The target was a CheY-like chemotaxis protein from Spirosoma oryzae, or possibly one domain of it. The site combined two of its helices with the strand between them and the adjoining loops, and the binder was a helical minibinder of 92 residues.

Target sequence: MPFSPTILLVEANHGLAQTVVQTARRSFGNAIWHTAASLDEAIDCVEKNDRYRLLLVDQKVITGDSSTPPIESFVRHPSLIHTPVLLLSSQLDAARTKWAYEIGFSACHIKPTTTETWDTLLHQMHLYWFTINLVPPTRFRPTPSTTQTT

Starting binder: MSEEFKKYLRELAEGGKDPNNEEALIGIASMVSMLYYTLKKRGKLEPEIVEILKEILEAGLDNKDKFKPELEGLRENIVEVVKEFVEAAAAS

This is the structural model for those sequences.
Amino acid sequence: MPFSPTILLVEANHGLAQTVVQTARRSFGNAIWHTAASLDEAIDCVEKNDRYRLLLVDQKVITGDSSTPPIESFVRHPSLIHTPVLLLSSQLDAARTKWAYEIGFSACHIKPTTTETWDTLLHQMHLYWFTINLVPPTRFRPTPSTTQTT
Amino acid sequence: MSEEFKKYLRELAEGGKDPNNEEALIGIASMVSMLYYTLKKRGKLEPEIVEILKEILEAGLDNKDKFKPELEGLRENIVEVVKEFVEAAAAS
Repeated sequence: MPFSPTILLVEANHGLAQTVVQTARRSFGNAIWHTAASLDEAIDCVEKNDRYRLLLVDQKVITGDSSTPPIESFVRHPSLIHTPVLLLSSQLDAARTKWAYEIGFSACHIKPTTTETWDTLLHQMHLYWFTINLVPPTRFRPTPSTTQTT
Repeated sequence: MSEEFKKYLRELAEGGKDPNNEEALIGIASMVSMLYYTLKKRGKLEPEIVEILKEILEAGLDNKDKFKPELEGLRENIVEVVKEFVEAAAAS
């Protein structure tokens, strides 16, 4: 039996967080969900668990508190080197998208406002991130011998 | 990418031919945002995925006159990201 993946949701609204986790059962099955209500809590979670499979981070958690550690340091945390970190924003534009990719987010999405649209987004996230074949973090060095290409 | 993913992307592309299908456009934006990760990690996308993205542009996403004003921001975001994919494919 493969281990159940663990997912971290960073969302300040506890009621919404519980609704999202419950909605996710349709697409994510028996995945284990952790929640953090602030960036400080999310940092604590990541320091205690280096096996998160996916992170969902609400934009409001990272823009509403100047006393928190820089979001870039969190997104690039060593425990997350192989973990996609997704940004949820109420608005999406090219500047926000470019900023998110530059600091290390793996994608950014329009934050849903209904259970139905959450279910749709969660299905899309599962379909992509649980079927993607990530390249291992290994260096390729060209060698005199031919690399298998077929 | 899995065949299931490609099938889903084609379904969204078909829905996105209707410039007023907000659900399809939101889905396209979501998928395109995640595909950007693959582009950055591998330097390229599968040819089939690039062709689907080109079809999305050719279906009229470049033509803003067909879209409701409230969908313009979403349309523009998709177009800008998809054009980057096409440029990257041409450069390789």

No binding was measured: the structures were predicted, and every outcome was inferred from them. Each mutant was made from the best design so far, called the reference, and compared with it.

M31N was predicted to impair binding. Met31, in the binder's second helix, had rested against the target's Gln124, which asparagine only grazed. Although binder Ser33 gained contact with target Cys108, the shorter, polar side chain seemed a poor substitute for methionine's flexible, nonpolar reach.

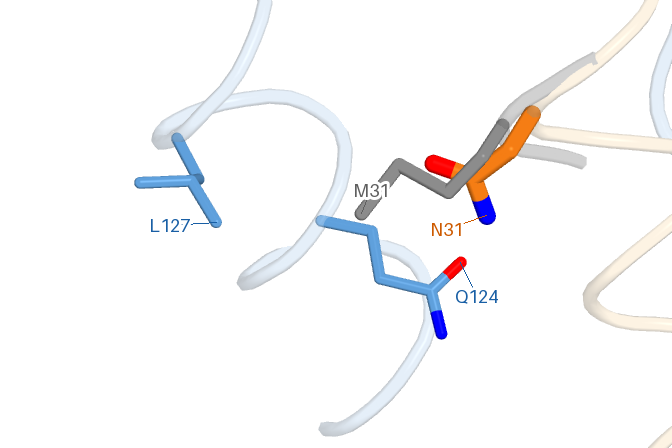
M31N near target Gln124 and Leu127, with the old side chain gray, the new one orange and target residues blue. Dashes in these pictures mark polar contacts in a single prediction; the text counts only contacts that most of the models share.

S33V was likely, relative to the reference, to be highly detrimental, and the complex could not be modelled reliably. Binder Ser33 had hydrogen-bonded to the target's Tyr101 and to the backbone of Cys108. Valine has no hydroxyl for such bonds, and its branching may have crowded the target's strand.

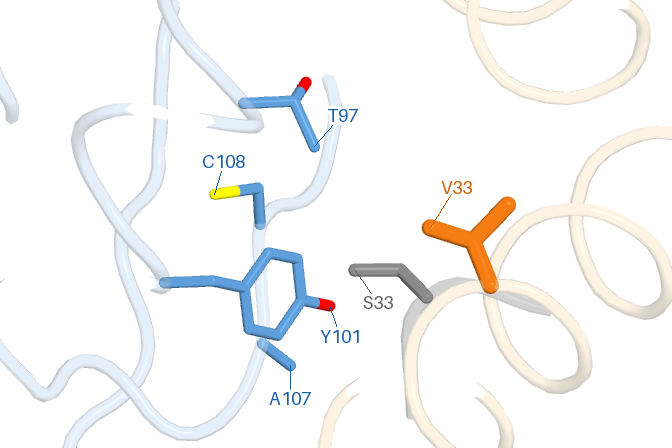
S33V with target Thr97, Tyr101, Ala107 and Cys108.

Predicted binding after E4A, M34Q, Y37K and R42Q deteriorated sharply, leaving the binder's placement uncertain. Its Glu4 had touched target Leu127, Met34 had nestled among His109, Gln124, Tyr128 and Trp129, Tyr37 had met Ser106, Trp129 and Leu134, and Arg42 had bonded to the Asn133 backbone. Polar side chains plausibly suited the aromatic patch poorly, but no single swap could be blamed.

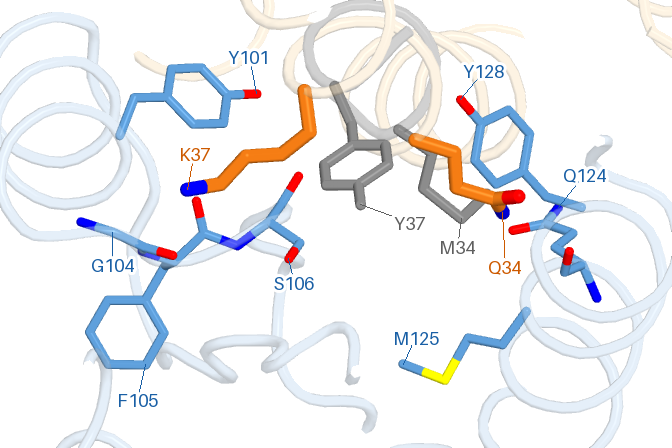
Y37K and M34Q laid onto the earlier pose, near target Tyr101, Ser106, Gln124 and Tyr128.

With M1Q, binding was expected to decrease. The binder's N-terminal methionine had lain against target Tyr128 and Ile132, whereas glutamine only brushed Thr131, Ile132 and Asn133. An amide presumably covered that hydrophobic surface less well.

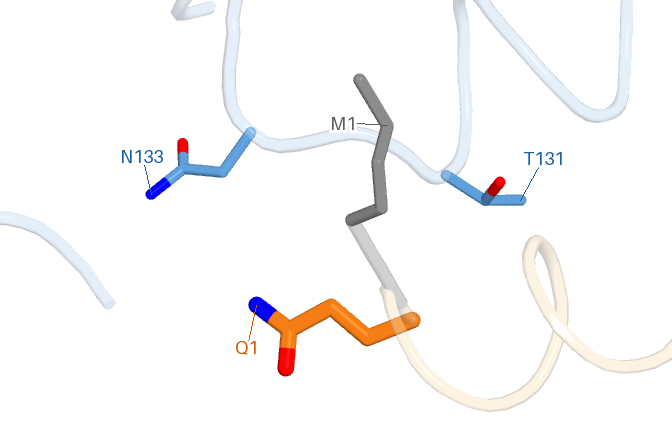
M1Q near target Thr131 and Asn133, with the old binder laid onto the new pose.

A29S was predicted to improve binding, and the mutant became the reference. Ala29, in the binder's second helix, had made no steady target contact. Serine lightly touched target Leu92, while binder Asn77 lost its contact with that residue. This small exchange did not clearly explain the gain.

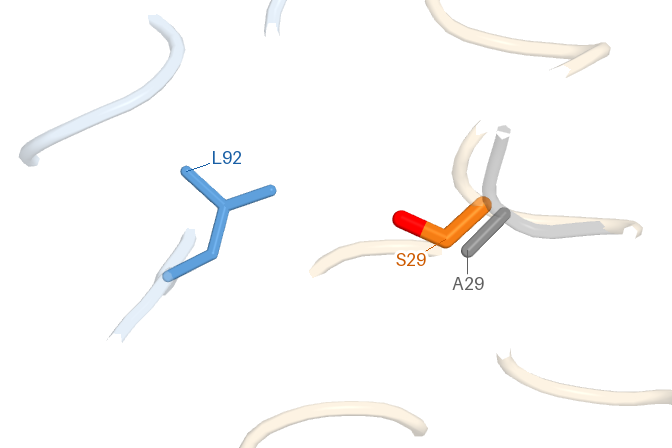
A29S beside target Leu92.

Y37N was likely to be detrimental to binding. Of the target residues that binder Tyr37 had reached, asparagine kept Trp129 but lost Ser106 and Leu134, suggesting that it was too short to span the patch.

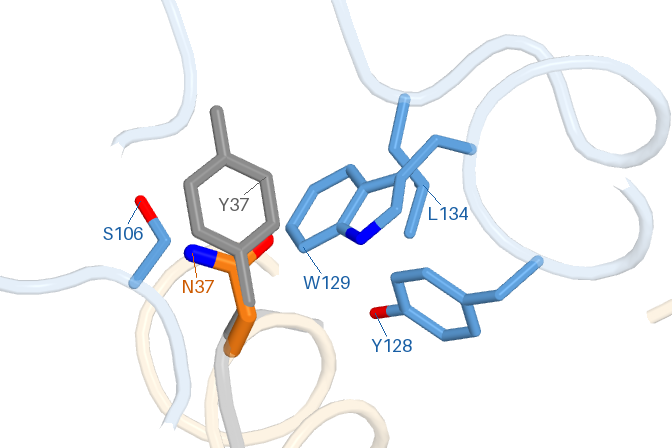
Y37N with target Ser106, Tyr128, Trp129 and Leu134.

Modelled binding also deteriorated after Y37Q. The longer amide reached target Ser106 and Trp129, and binder Phe5 picked up Ile132, but Leu134 was again lost. Glutamine apparently could not replace the broad face of a ring.

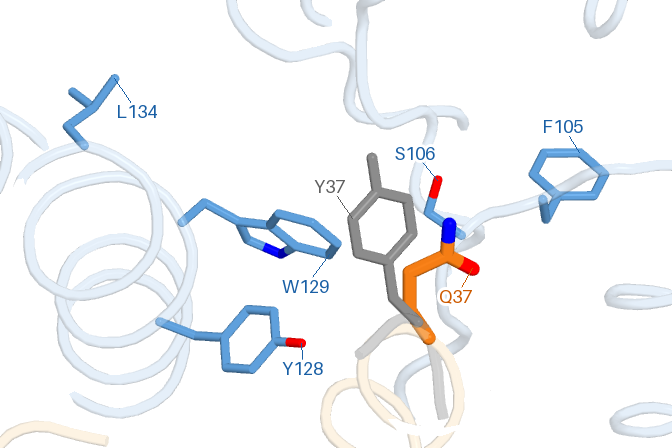
Y37Q with target Phe105, Ser106, Tyr128, Trp129 and Leu134.

For Y37F, binding was expected to fall far below the reference. Phenylalanine kept target Ser106 and Trp129 but met Val135 instead of Leu134, and target Tyr128 lost both its contact with binder Met1 and its hydrogen bond to the Thr38 backbone. A ring alone was therefore not enough. Tyrosine's polar tip may have helped to position it, although the contacts showed no hydrogen bond from that hydroxyl.

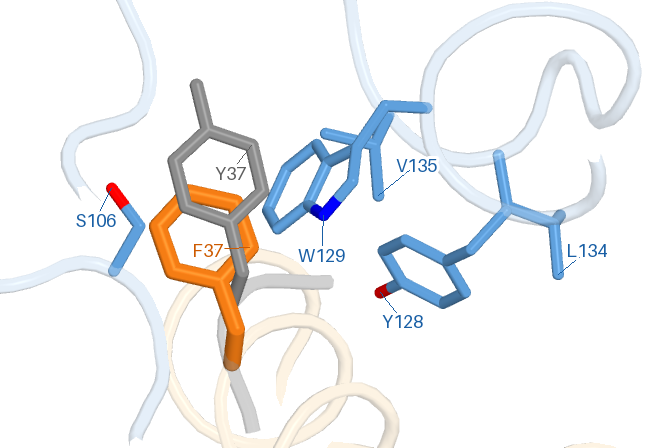
Y37F with target Ser106, Tyr128, Trp129, Leu134 and Val135.

Together, M1A, G27T, S30K and L74E were predicted to impair binding severely, and no dependable complex emerged. In the reference, binder Met1 had covered target Tyr128 and Ile132, Gly27 had skimmed Gln124, Ser30 had hydrogen-bonded to His109, and Leu74 had leaned on Ile110. Lost hydrophobic contact, added bulk and a charge beside isoleucine could each have contributed.

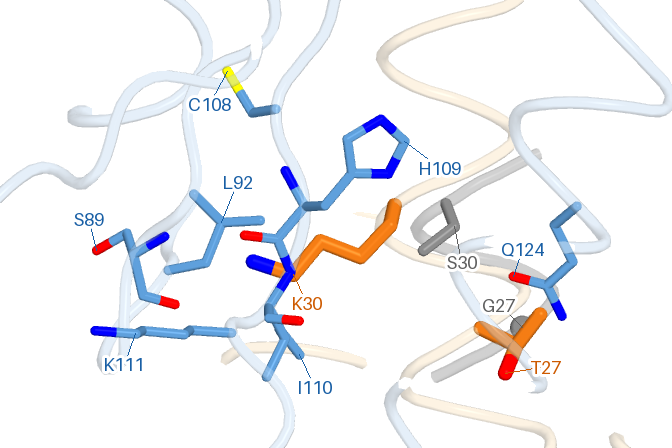
S30K and G27T laid onto the earlier pose, near target His109, Ile110 and Gln124.

F5L with S30A was likely to be strongly detrimental. Phe5, in the binder's first helix, had rested on target Leu127 and Tyr128, but leucine met Ile132 instead. Alanine could not keep the bond from Ser30 to target His109. Binder Met1 lost its contacts, and the Thr38 backbone its bond to Tyr128. A new bond from binder Glu23 to target Thr120 apparently did not compensate, and the two swaps' effects could not be separated.

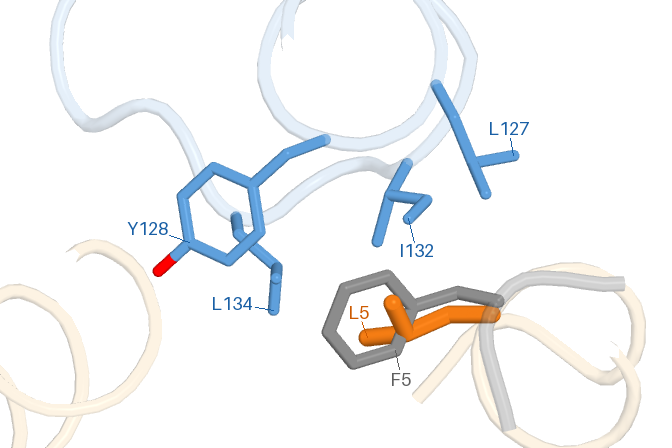
F5L with target Leu127, Tyr128, Ile132 and Leu134.

Predicted binding improved after Y8V and Y36Q, and both were carried forward. Binder Tyr8 had touched target His123, Gln124 and Leu127 and hydrogen-bonded to Gln124, while valine kept only Leu127. Tyr36 had lain against target Tyr101, while glutamine merely brushed it and Thr97. Binder Ser33 also lost a bond to Tyr101, and Glu80 loosened from target Ala94. These losses did not explain the gain, but they suggested that neither binder tyrosine was essential.

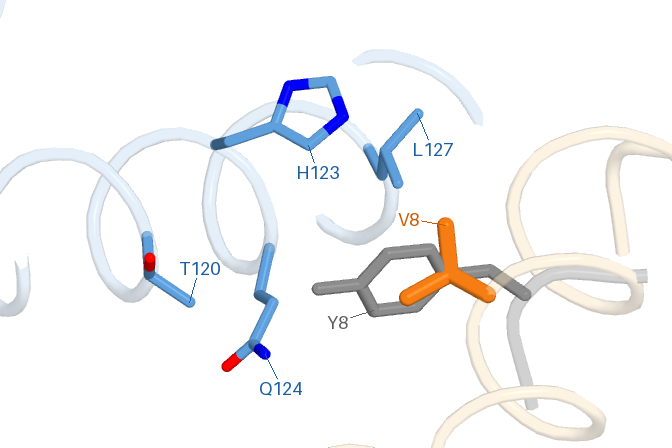
Y8V with target Thr120, His123, Gln124 and Leu127.

With L35S and L74V, binding was expected to decrease. Binder position 35 touched target Tyr128 only lightly either way. Val74, in the fourth helix, sat more firmly on target Ile110 than leucine had, and binder Glu80 regained Ala94, but Phe5 lost Leu127. Perhaps serine removed hydrophobic support within the binder, though neither swap was tested alone.

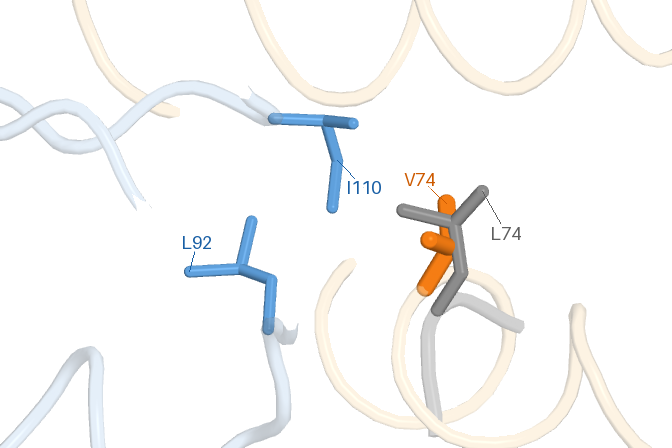
L74V with target Leu92 and Ile110.

G27A with S30F was predicted to impair binding greatly. Binder Ala27 made a backbone hydrogen bond to target Gln124, which glycine had only skimmed. Phe30 spread across His109, Ile110, Thr117, Thr120, Leu121 and Gln124, but gave up serine's bond to His109. Binder Ile26 lost target Ile110, and Asn77 traded Ala94 for Leu92. The ring may have wedged the helix out of position, a reminder that more contact need not mean a better fit.

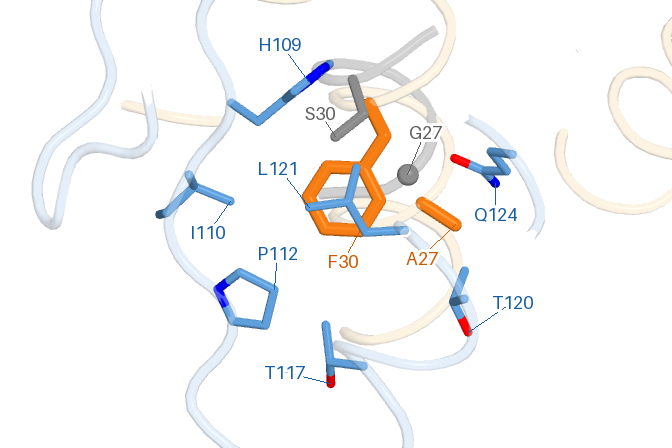
S30F and G27A near target His109, Ile110, Thr120, Leu121 and Gln124.

The combination of Q36R, N77D, E80S and F85I was likely to be beneficial, and it became the reference. Binder Arg36 settled against target Tyr101, which glutamine had only brushed, and Ser33 recovered its bond to that residue. Asp77 kept asparagine's contacts with target Asp93, Ala94 and Thr97, including the hydrogen bond to Thr97. Position 80 still grazed Ala94, and position 85 still had no steady target contact. Arginine's long, positively charged side chain suits an aromatic neighbour, a plausible source of the gain, but no mutant isolated it.

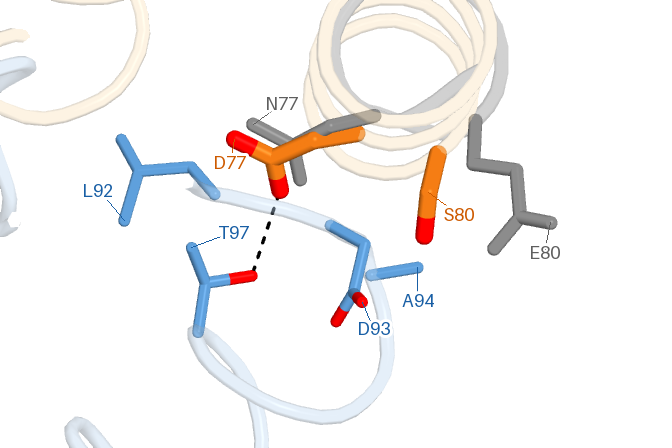
N77D and E80S with target Leu92, Asp93, Ala94 and Thr97.

Computed binding after M34I, K40T, E76K and D77K deteriorated steeply, with no trustworthy binding geometry. Branched isoleucine may have fitted poorly where binder Met34 had threaded between target His109, Gln124, Tyr128 and Trp129. The lysines reversed the charges of Glu76, which had touched target Ala94, and Asp77, which had bonded to Thr97. Lys40 had made no steady target contact. The responsible swap remained unknown.

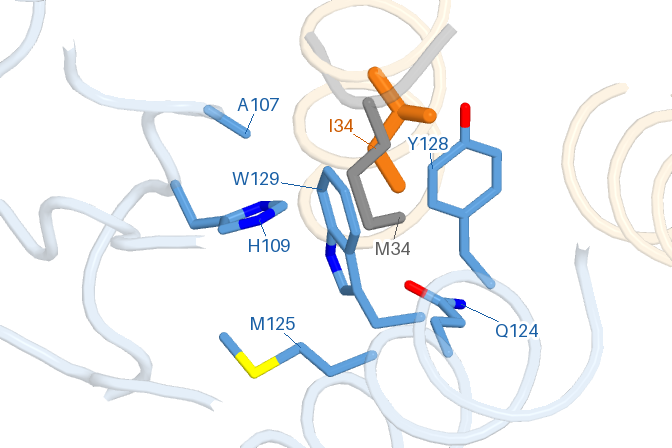
M34I with target Ala107, His109, Gln124, Met125, Tyr128 and Trp129.

With M1Y, L12E, R42T and E76Y, binding was expected to drop substantially. Binder Tyr1 kept target Tyr128 and made a backbone bond to Thr131, but lost Ile132. Glu12 bonded to Gln124, which leucine had only grazed, and binder Lys41 gained Leu134. However, Thr42 lost arginine's bond to the Asn133 backbone and scarcely reached Leu134, while Tyr76 left Ala94. The new contacts seemingly could not repay these losses.

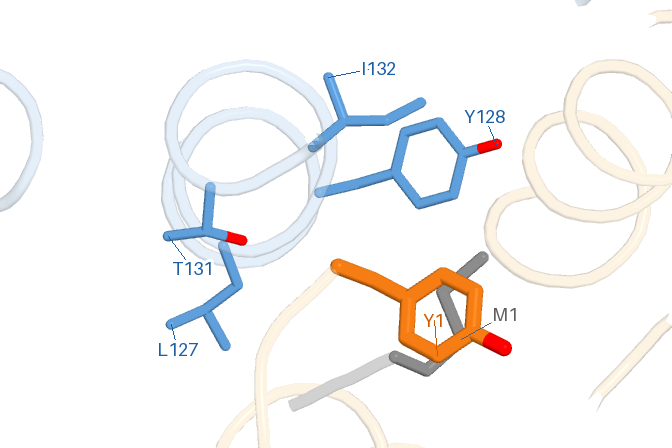
M1Y with target Leu127, Tyr128, Thr131 and Ile132.

E48S probably made no appreciable difference to modelled binding, and it was not kept. Neither glutamate nor serine at this position in the binder's third helix made steady contact with the target, consistent with the neutral result.

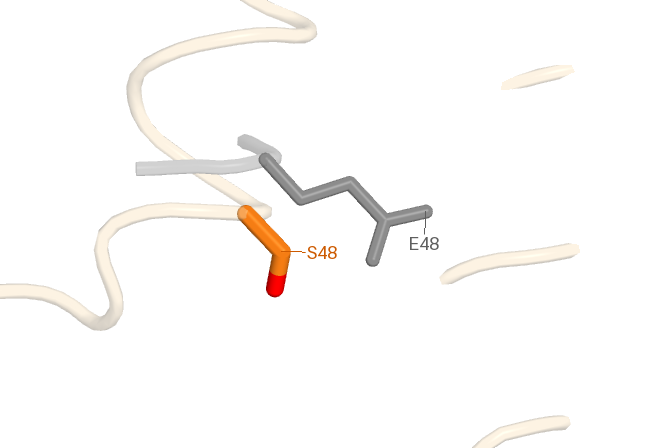
E48S, with no target residue close enough to be drawn.

L35F with R42E was likely to be detrimental. Binder Phe35 pressed more closely on target Tyr128 than leucine had, but Val8 lost Leu127, and Glu42 kept neither arginine's contact with Leu134 nor its bond to the Asn133 backbone. Glutamate cannot donate a hydrogen bond to a backbone carbonyl, which may explain part of the loss, although L35F could also have contributed.

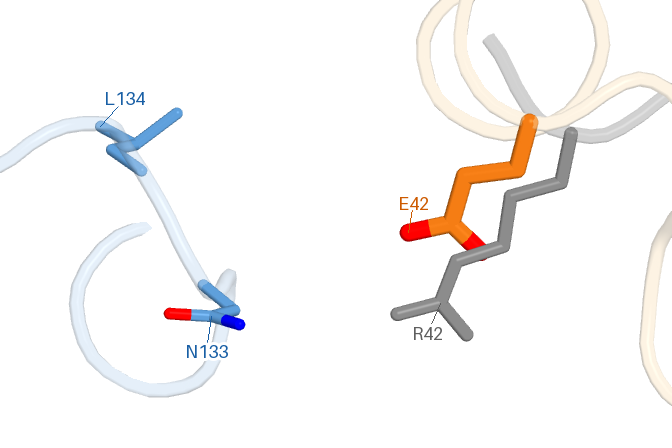
R42E with target Asn133 and Leu134.

The best design overall carried Y8V, A29S, Y36R, N77D, E80S and F85I relative to the start. It was predicted to bind far better than the starting binder, through a confidently modelled interface.

Final binder: MSEEFKKVLRELAEGGKDPNNEEALIGISSMVSMLRYTLKKRGKLEPEIVEILKEILEAGLDNKDKFKPELEGLREDIVSVVKEIVEAAAAS

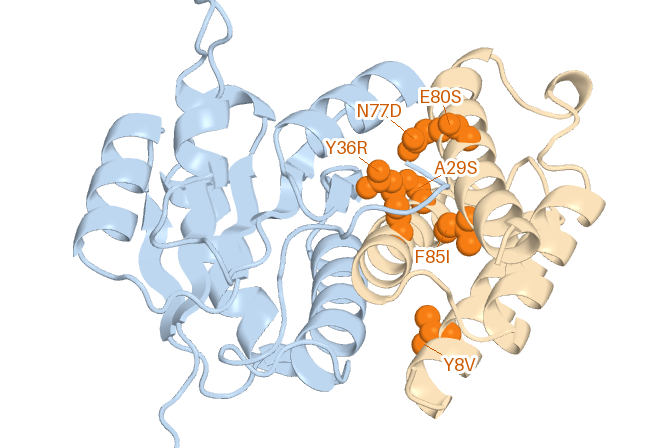
The whole final complex, with the target pale blue, the binder pale orange and side chains that differ from the start as orange spheres.

On this target, the predictions favored a binder anchored by its second helix. Small hydroxyl side chains suited binder positions 30 and 33, bonding to target His109 and to Tyr101 and the Cys108 backbone. Flexible methionines suited position 31, against Gln124, and position 34, beside Tyr128 and Trp129. Tyrosine at 37 outperformed every replacement tried, while Thr38 bonded to Tyr128 and Arg42 to the Asn133 backbone.

Around that core, the favored design covered target Leu127, Tyr128 and Ile132 with hydrophobic Met1, Phe5 and Val8, and target Ile110 with Ile26 and Leu74. It also had serine at 29, arginine at 36 against target Tyr101, and aspartate at 77 bonding to Thr97. The predictions argued against amides at 1, 31 and 37, phenylalanine at 37 and valine at 33. Less certainly, because those swaps came in groups, they also disfavored replacing Ser30, Met34 or Arg42, or putting lysines at 76 and 77.